# Design review: a minibinder for bacterial lumazine synthase

The binder covers a surface of bacterial 6,7-dimethyl-8-ribityllumazine synthase made of a β-strand and the helices on either side of it. The binder has 82 residues, and each round tests mutations on the incumbent, the best design so far. All structures and binding outcomes here are computed predictions, with no laboratory measurement behind them.

Target sequence: MGRTFEGHLIGAGMKFGIVISRHNDTIGKELLRGAQDTLIRHGVARSDIDVAWTPGAFELPQAARWMARRTEGAVQRAYYDAIICLGVVIRGATPHFEYVAGQAASGIASAAFETDVPITFGVLTTENLEQAFERAGTKAGNRGAEAALAALEMANLRRVLASAGEG

Starting binder: DRRLLRRALDVQERYFRDILREARRDGAKEVFAVFVFPIERDEDDGSRTYVFRFVYFVGDDDERRTADLRVRASDDGARVER

Computed backbone of the complex, before any changes:
Amino acid sequence: MGRTFEGHLIGAGMKFGIVISRHNDTIGKELLRGAQDTLIRHGVARSDIDVAWTPGAFELPQAARWMARRTEGAVQRAYYDAIICLGVVIRGATPHFEYVAGQAASGIASAAFETDVPITFGVLTTENLEQAFERAGTKAGNRGAEAALAALEMANLRRVLASAGEG
Amino acid sequence: DRRLLRRALDVQERYFRDILREARRDGAKEVFAVFVFPIERDEDDGSRTYVFRFVYFVGDDDERRTADLRVRASDDGARVER
């Protein structure tokens, strides 16, 4: 019987990059706040959370890739333990709504595989602006917080798996 | 290798778009988070299985759904596995 590996929600000593699209940035700022608050609540130092803004969701994968390739130290270890991509895509305001969201998801998955840095995708895709606002910390909670929780879990899982390989 | 990964990503992209269409048909107004959890596994026949995890929300009570997409890729193509 094989081993079961699980990622906890422990952020102490970890570094996170957040990439956020500027389109619909009023709602995006609330997603960002939710993600940051969640990371801090789980032990991440405020100075260990970096934020980069992109023009729109289409640019999220490229920016996430740039962050994922950042390294530190003599051994060139990845600087971030995980990256969180945030954005808002509104059907009525975004032509080719399905195309933009699908391309971002595919590009983010590719970046994560190519860099071996966990990258979570926390992009709101809603019918209208009111629904997006409801998901950014009002009626239906904060989807940025959910993306941050996933990033914490993946960062911890990666560390657990790396330690198992050393044994 | 990278060719098998590309095939799996192409399937994943189509599955995401299908989820959007099905959610809209069912009356859902939000597909929010796509969590990429790409765990690959080599099979004895030279194929690889990739697992992608999606999270989305449907209905008036914001029911959270989690779907794992398992894609088996080989030199002959890629397909979803259940």

Mutations are always in the binder, and every target residue mentioned has a number above 82.

## Round 1: Glu30Tyr

Glu30Tyr likely favors complex formation and is carried forward. The starting design has no reliable placement on the target, whereas the mutant docks with Tyr30, on its first strand, grazing target Leu124 and Thr125. An aromatic ring plausibly suits the neighborhood of a leucine better than a carboxylate does, though such light contact is only a partial explanation.

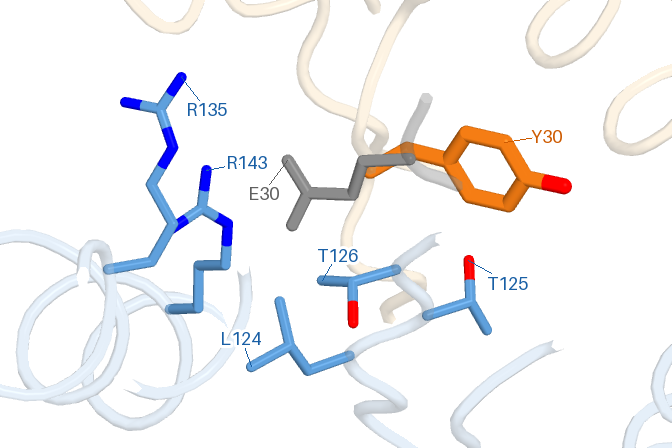
Glu30Tyr, with the old side chain gray, the new one orange, and target residues including Leu124 and Thr125 blue. Each close-up shows one of several predicted models, with close polar atoms joined by dashes; the text counts only contacts that most of the models share.

## Round 2: Pro38Arg

In this binder, Pro38Arg sharply reduces predicted binding and is dropped. Pro38, on the first strand, rests against target Met154; with arginine, the binder has no dependable pose. A long, charged side chain is probably hard to accommodate beside this nonpolar residue.

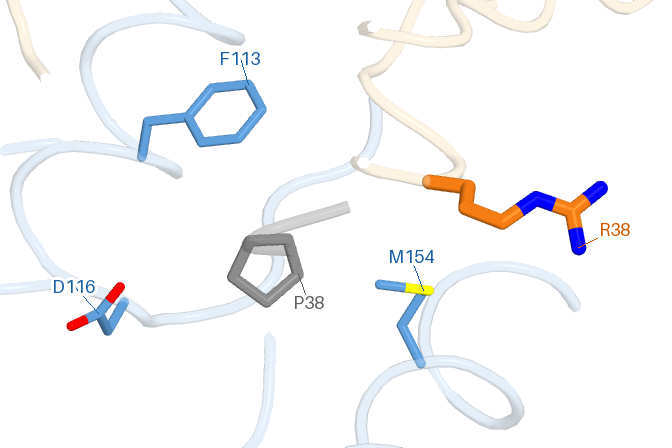
Pro38Arg laid onto the earlier pose, with target Phe113, Asp116 and Met154.

## Round 3: Leu9Ile, Phe16Ile, Phe57Val

With Leu9Ile, Phe16Ile and Phe57Val, modelled binding comes out far weaker than for the incumbent, which stays. In the incumbent's helix, Leu9 meets target Ser110 and Phe16 covers Ala101 and Gly102, while Phe57 on the second strand lies against target Arg143 and Glu146. The mutant cannot be placed reliably. Losing two rings and putting β-branched residues in a helix could both hurt, but these effects are not separated.

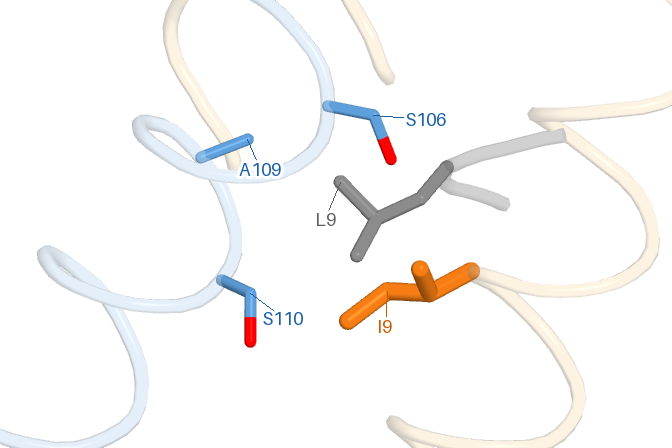
Leu9Ile with target Ser106, Ala109 and Ser110.

## Round 4: Ala33Tyr, Pro38Ile, Asp60Gln

Once Ala33Tyr, Pro38Ile and Asp60Gln are in the sequence, affinity is expected to be about unchanged, so the incumbent remains. On the first strand, Ala33 only brushes the target, whereas Tyr33 packs against Phe121 and Val123 and pairs with the Val123 backbone. However, Ile38 loses target Met154, and Gln60 gives up a loop salt bridge and hydrogen bond to target Arg135. Gains and losses may cancel.

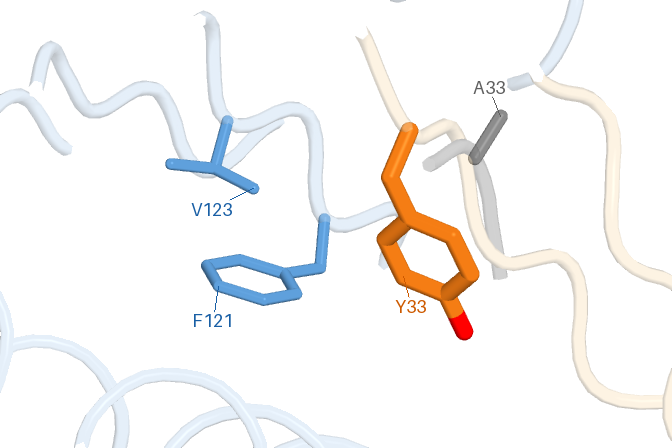
Ala33Tyr with target Phe121 and Val123, the old binder laid onto the new pose.

## Round 5: Leu9Val, Arg17His, Arg24Lys

The predicted outcome for Leu9Val, Arg17His and Arg24Lys, set against the incumbent, is a loss, and none is kept. All lie in the binder's helix, where Leu9 touches target Ser110, Arg17 leans on Glu98, and Arg24 forms a salt bridge with Glu98 beside the like-charged Arg91. The mutant has no settled pose. Shorter side chains may reach these partners poorly, though no single mutation can be blamed.

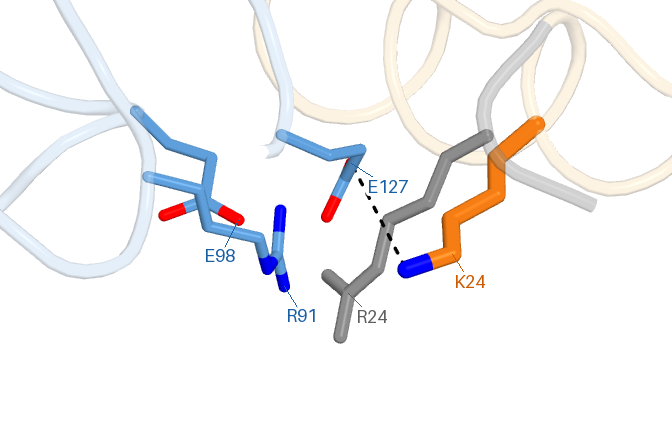
Arg24Lys with target Arg91, Glu98 and Glu127.

## Round 6: Gln12Leu

Gln12Leu is predicted to favor complex formation and joins the incumbent. Gln12, in the binder's helix, skims target Ala105 and Ser106; leucine does the same and also reaches Ala109. Binder Phe16 meanwhile exchanges target Gly102 for Val123. A nonpolar residue with high helix propensity probably suits this alanine-lined patch better than an amide.

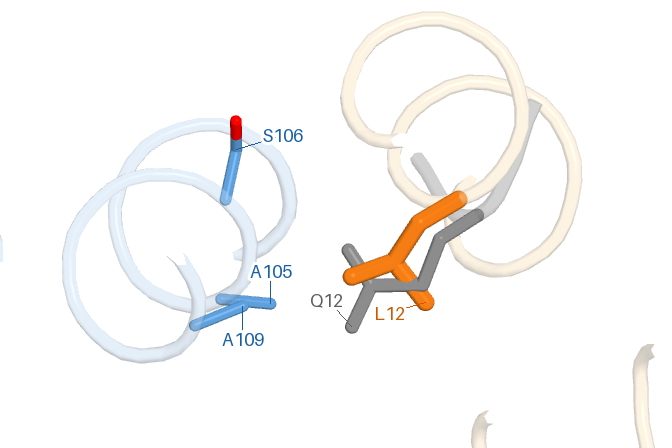
Gln12Leu with target Ala105, Ser106 and Ala109.

## Round 7: Val34Gln, Phe35Val, Val36Thr

In this binder, Val34Gln, Phe35Val and Val36Thr boost computed binding, and all three first-strand mutations are kept. Gln34 retains contact with target Glu146 and Ala147, adds Gly122, and hydrogen-bonds to the Ala147 backbone. Val35 stays paired with target Phe121 but releases Ala105, and position 36 moves from target Met154 to Thr120.

Binder Phe16 now reaches Ala105 and Phe121, perhaps using space vacated by the ring at 35. The credit belongs to the three mutations jointly.

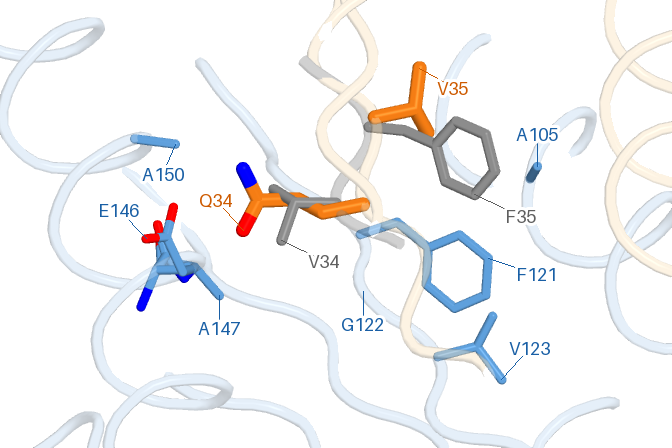
Val34Gln and Phe35Val with target Ala105, Phe121, Gly122, Glu146 and Ala147.

## Round 8: Leu12His

With Leu12His, predicted binding comes out weaker than for the incumbent, so leucine stays. Histidine presses on target Ala105 in place of leucine's light, wider contact. Binder Val35 stops packing against Phe121, and binder Phe37 loses Ile108 and Ala109 while gaining Met154. The polar ring appears to disturb the fit of the neighboring strand.

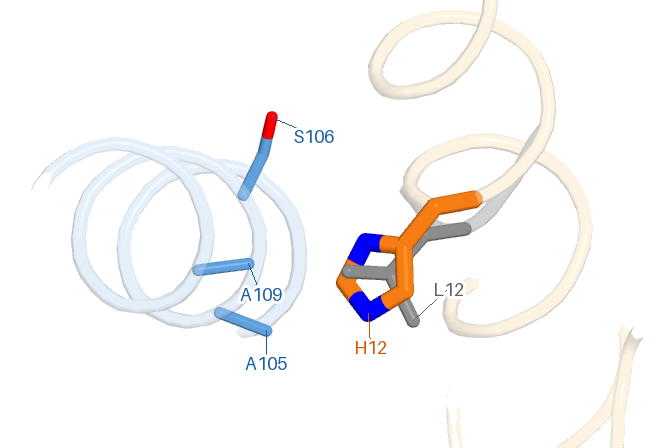
Leu12His with target Ala105, Ser106 and Ala109.

## Round 9: Arg2Tyr, Val31Arg, Asp62Glu

Once Arg2Tyr, Val31Arg and Asp62Glu are in place, expected affinity is much lower, and the set is discarded. In the incumbent, helix residue Arg2 grazes target Glu114, Val31 pairs its backbone with Thr125, and loop residue Asp62 forms a salt bridge with Arg143. The mutant has no trustworthy placement. A bulky charge in the pairing strand is a reasonable suspect, but it is not tested alone.

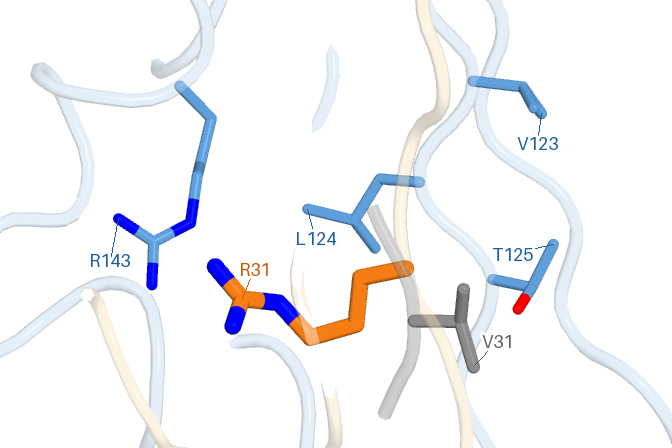
Val31Arg laid onto the earlier pose, with target Val123, Leu124, Thr125 and Arg143.

## Round 10: Asp1Ser

Relative to the incumbent, the computed outcome for Asp1Ser is a gain, and it is adopted. Neither residue at the binder's N-terminus holds a lasting contact with the target. Binder Arg21 gains a hydrogen bond to target Tyr99, but the contacts do not show how this distant mutation helps.

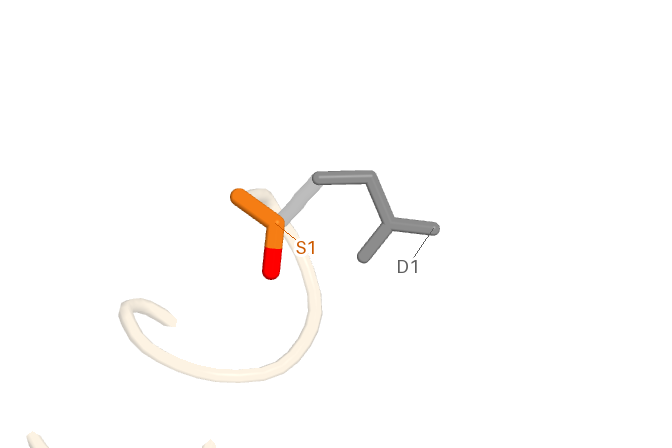
Asp1Ser, with no target residue near enough to draw.

## Round 11: Tyr50Phe

Tyr50Phe likely disfavors complex formation, and tyrosine is retained. Both rings pack against target Phe113 from the second strand, and binder Arg24 gains contact with target Arg91. The hydroxyl seems to matter, for reasons the contacts leave unexplained.

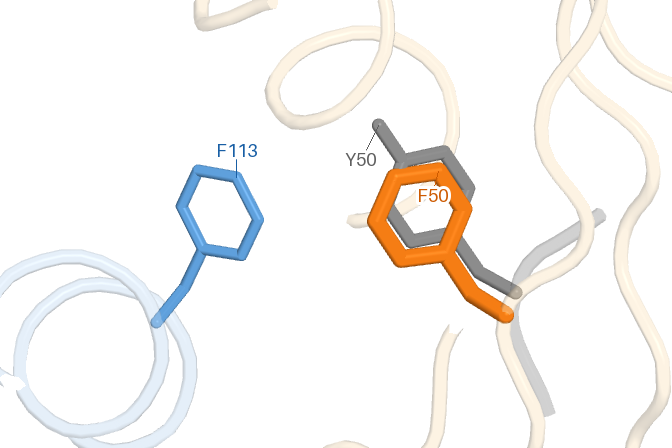
Tyr50Phe with target Phe113.

## Round 12: Tyr30Met

In this binder, Tyr30Met does not appreciably alter predicted binding, so the incumbent stands. Tyr30 by now lies against target Leu124 and Arg135 and hydrogen-bonds to Arg143. Methionine keeps Leu124 and reaches Ala136 and Lys139, while binder Asp60 and Asp62 also engage Lys139 and binder Phe52 loses Phe113. A sizeable, mostly nonpolar side chain may be enough here.

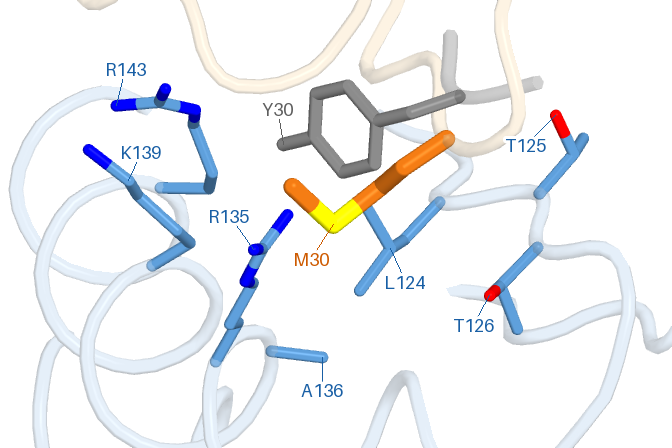
Tyr30Met with target Leu124, Arg135, Ala136, Lys139 and Arg143.

## Round 13: Pro38Leu

With Pro38Leu, modelled binding comes out stronger than for the incumbent, which it replaces. Proline at this stage sits against target Ala112 and Phe113, whereas leucine only brushes Phe113 and Met154. Farther away, binder Leu20, Arg24 and Asp60 gain contacts, while Lys29 and Tyr30 lose hydrogen bonds.

Local packing does not explain the gain; removing proline may let the strand settle differently. The replacement matters too, since arginine fares badly and isoleucine appears only in a neutral combination.

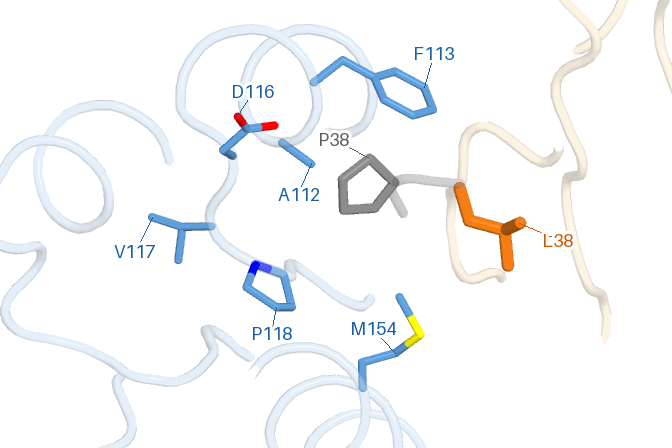
Pro38Leu with target Ala112, Phe113 and Met154.

## Round 14: Phe37His

Once Phe37His is in the sequence, predicted affinity is far lower, and it is rejected. Phe37, on the first strand, sits among target Ile108, Ala109, Phe113 and Ile119. Histidine trades the first two for Ala112 and Pro118 and hydrogen-bonds to the Ile119 backbone. That bond probably cannot repay the cost of placing a polar ring in a hydrophobic pocket.

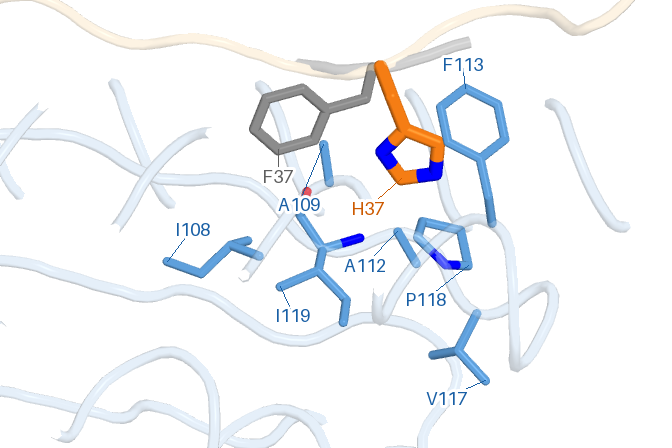
Phe37His with target Ile108, Ala109, Phe113 and Ile119.

## Round 15: Glu13Ser, Phe52Trp, Phe57Gln

Against the incumbent, the modelled outcome for Glu13Ser, Phe52Trp and Phe57Gln is a large loss, and none is kept. In the helix, Glu13 packs against target Gly102, Gln103 and Ser106, whereas serine hydrogen-bonds to the first two. On the second strand, Trp52 keeps target Phe113, and Gln57 adds a hydrogen bond to its Arg143 contact. Binder Leu12, Leu20 and Phe37 all lose packing, which may outweigh the new bonds, though the responsible mutation is unknown.

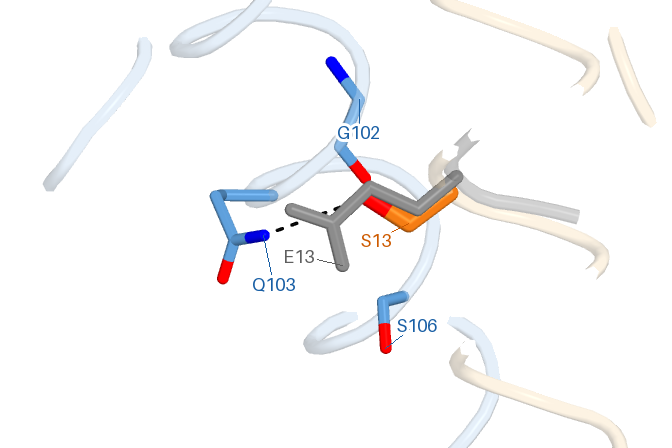
Glu13Ser with target Gly102, Gln103 and Ser106.

## Round 16: Arg24Met, Tyr30Glu, Thr36Gly

Arg24Met, Tyr30Glu and Thr36Gly together likely disfavor complex formation, and the incumbent holds. Met24 reaches target Thr125, Thr126 and Glu127 but forfeits the Glu98 salt bridge. Glu30 gains a salt bridge with target Arg135, while Gly36 retains only faint contact with Thr120. The lost charge pair, a more flexible strand and the return of glutamate at 30 could each contribute.

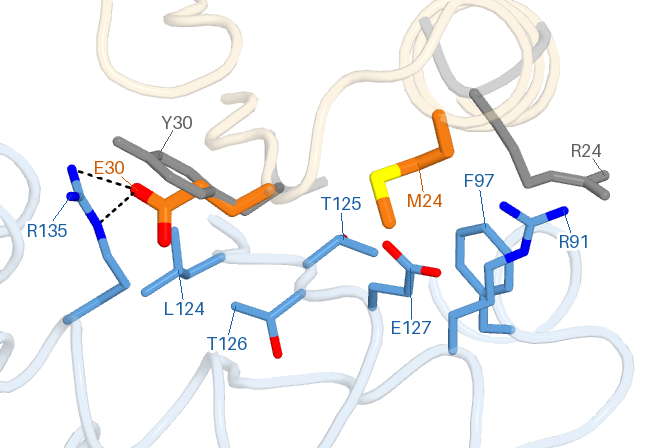
Arg24Met and Tyr30Glu with target Arg91, Phe97, Thr126, Glu127 and Arg135.

## The final design

The best design is the incumbent from round 13, carrying Asp1Ser, Gln12Leu, Glu30Tyr, Val34Gln, Phe35Val, Val36Thr and Pro38Leu. It is predicted to bind far better than the start, with a confidently modelled interface.

Final binder: SRRLLRRALDVLERYFRDILREARRDGAKYVFAQVTFLIERDEDDGSRTYVFRFVYFVGDDDERRTADLRVRASDDGARVER

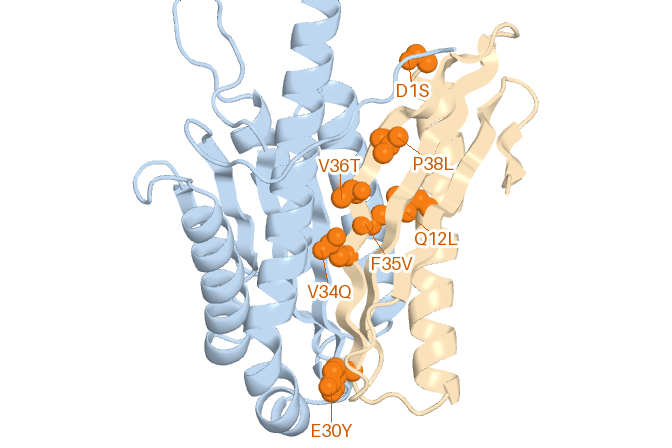
The final complex, with the target pale blue, the binder pale orange, and side chains that differ from the start as orange spheres.

## What this target wants

The predictions favor a binder strand paired with the target's strand, through backbone bonds from binder positions 31, 33 and 35 to Thr125, Val123 and Phe121. Along it, they favor tyrosine or methionine at 30, the combination of Gln34, Val35 and Thr36, and leucine at 38. Phenylalanine at 37 fills the hydrophobic pocket beside target Phe113, a residue that binder Tyr50 and Phe52 also cover.

In the binder's helix, the favored design sets nonpolar Leu12 and Phe16 against target Ala105, with Leu9 and Leu20 extending the contact. Its salt bridges join binder Arg24 to Glu98, Asp60 to Arg135, Asp62 to Lys139 and Arg143, and Arg64 to Glu146, although none is tested in isolation. Serine is preferred to aspartate at position 1 without touching the target.

The predictions argue against histidine at 12 or 37, arginine at 38, glutamate at 30 and phenylalanine at 50. Combined mutations also suggest caution about shrinking Leu9, Phe16 or Phe57, or putting a charge at 31. New hydrogen bonds are not favored when they come at the expense of hydrophobic packing.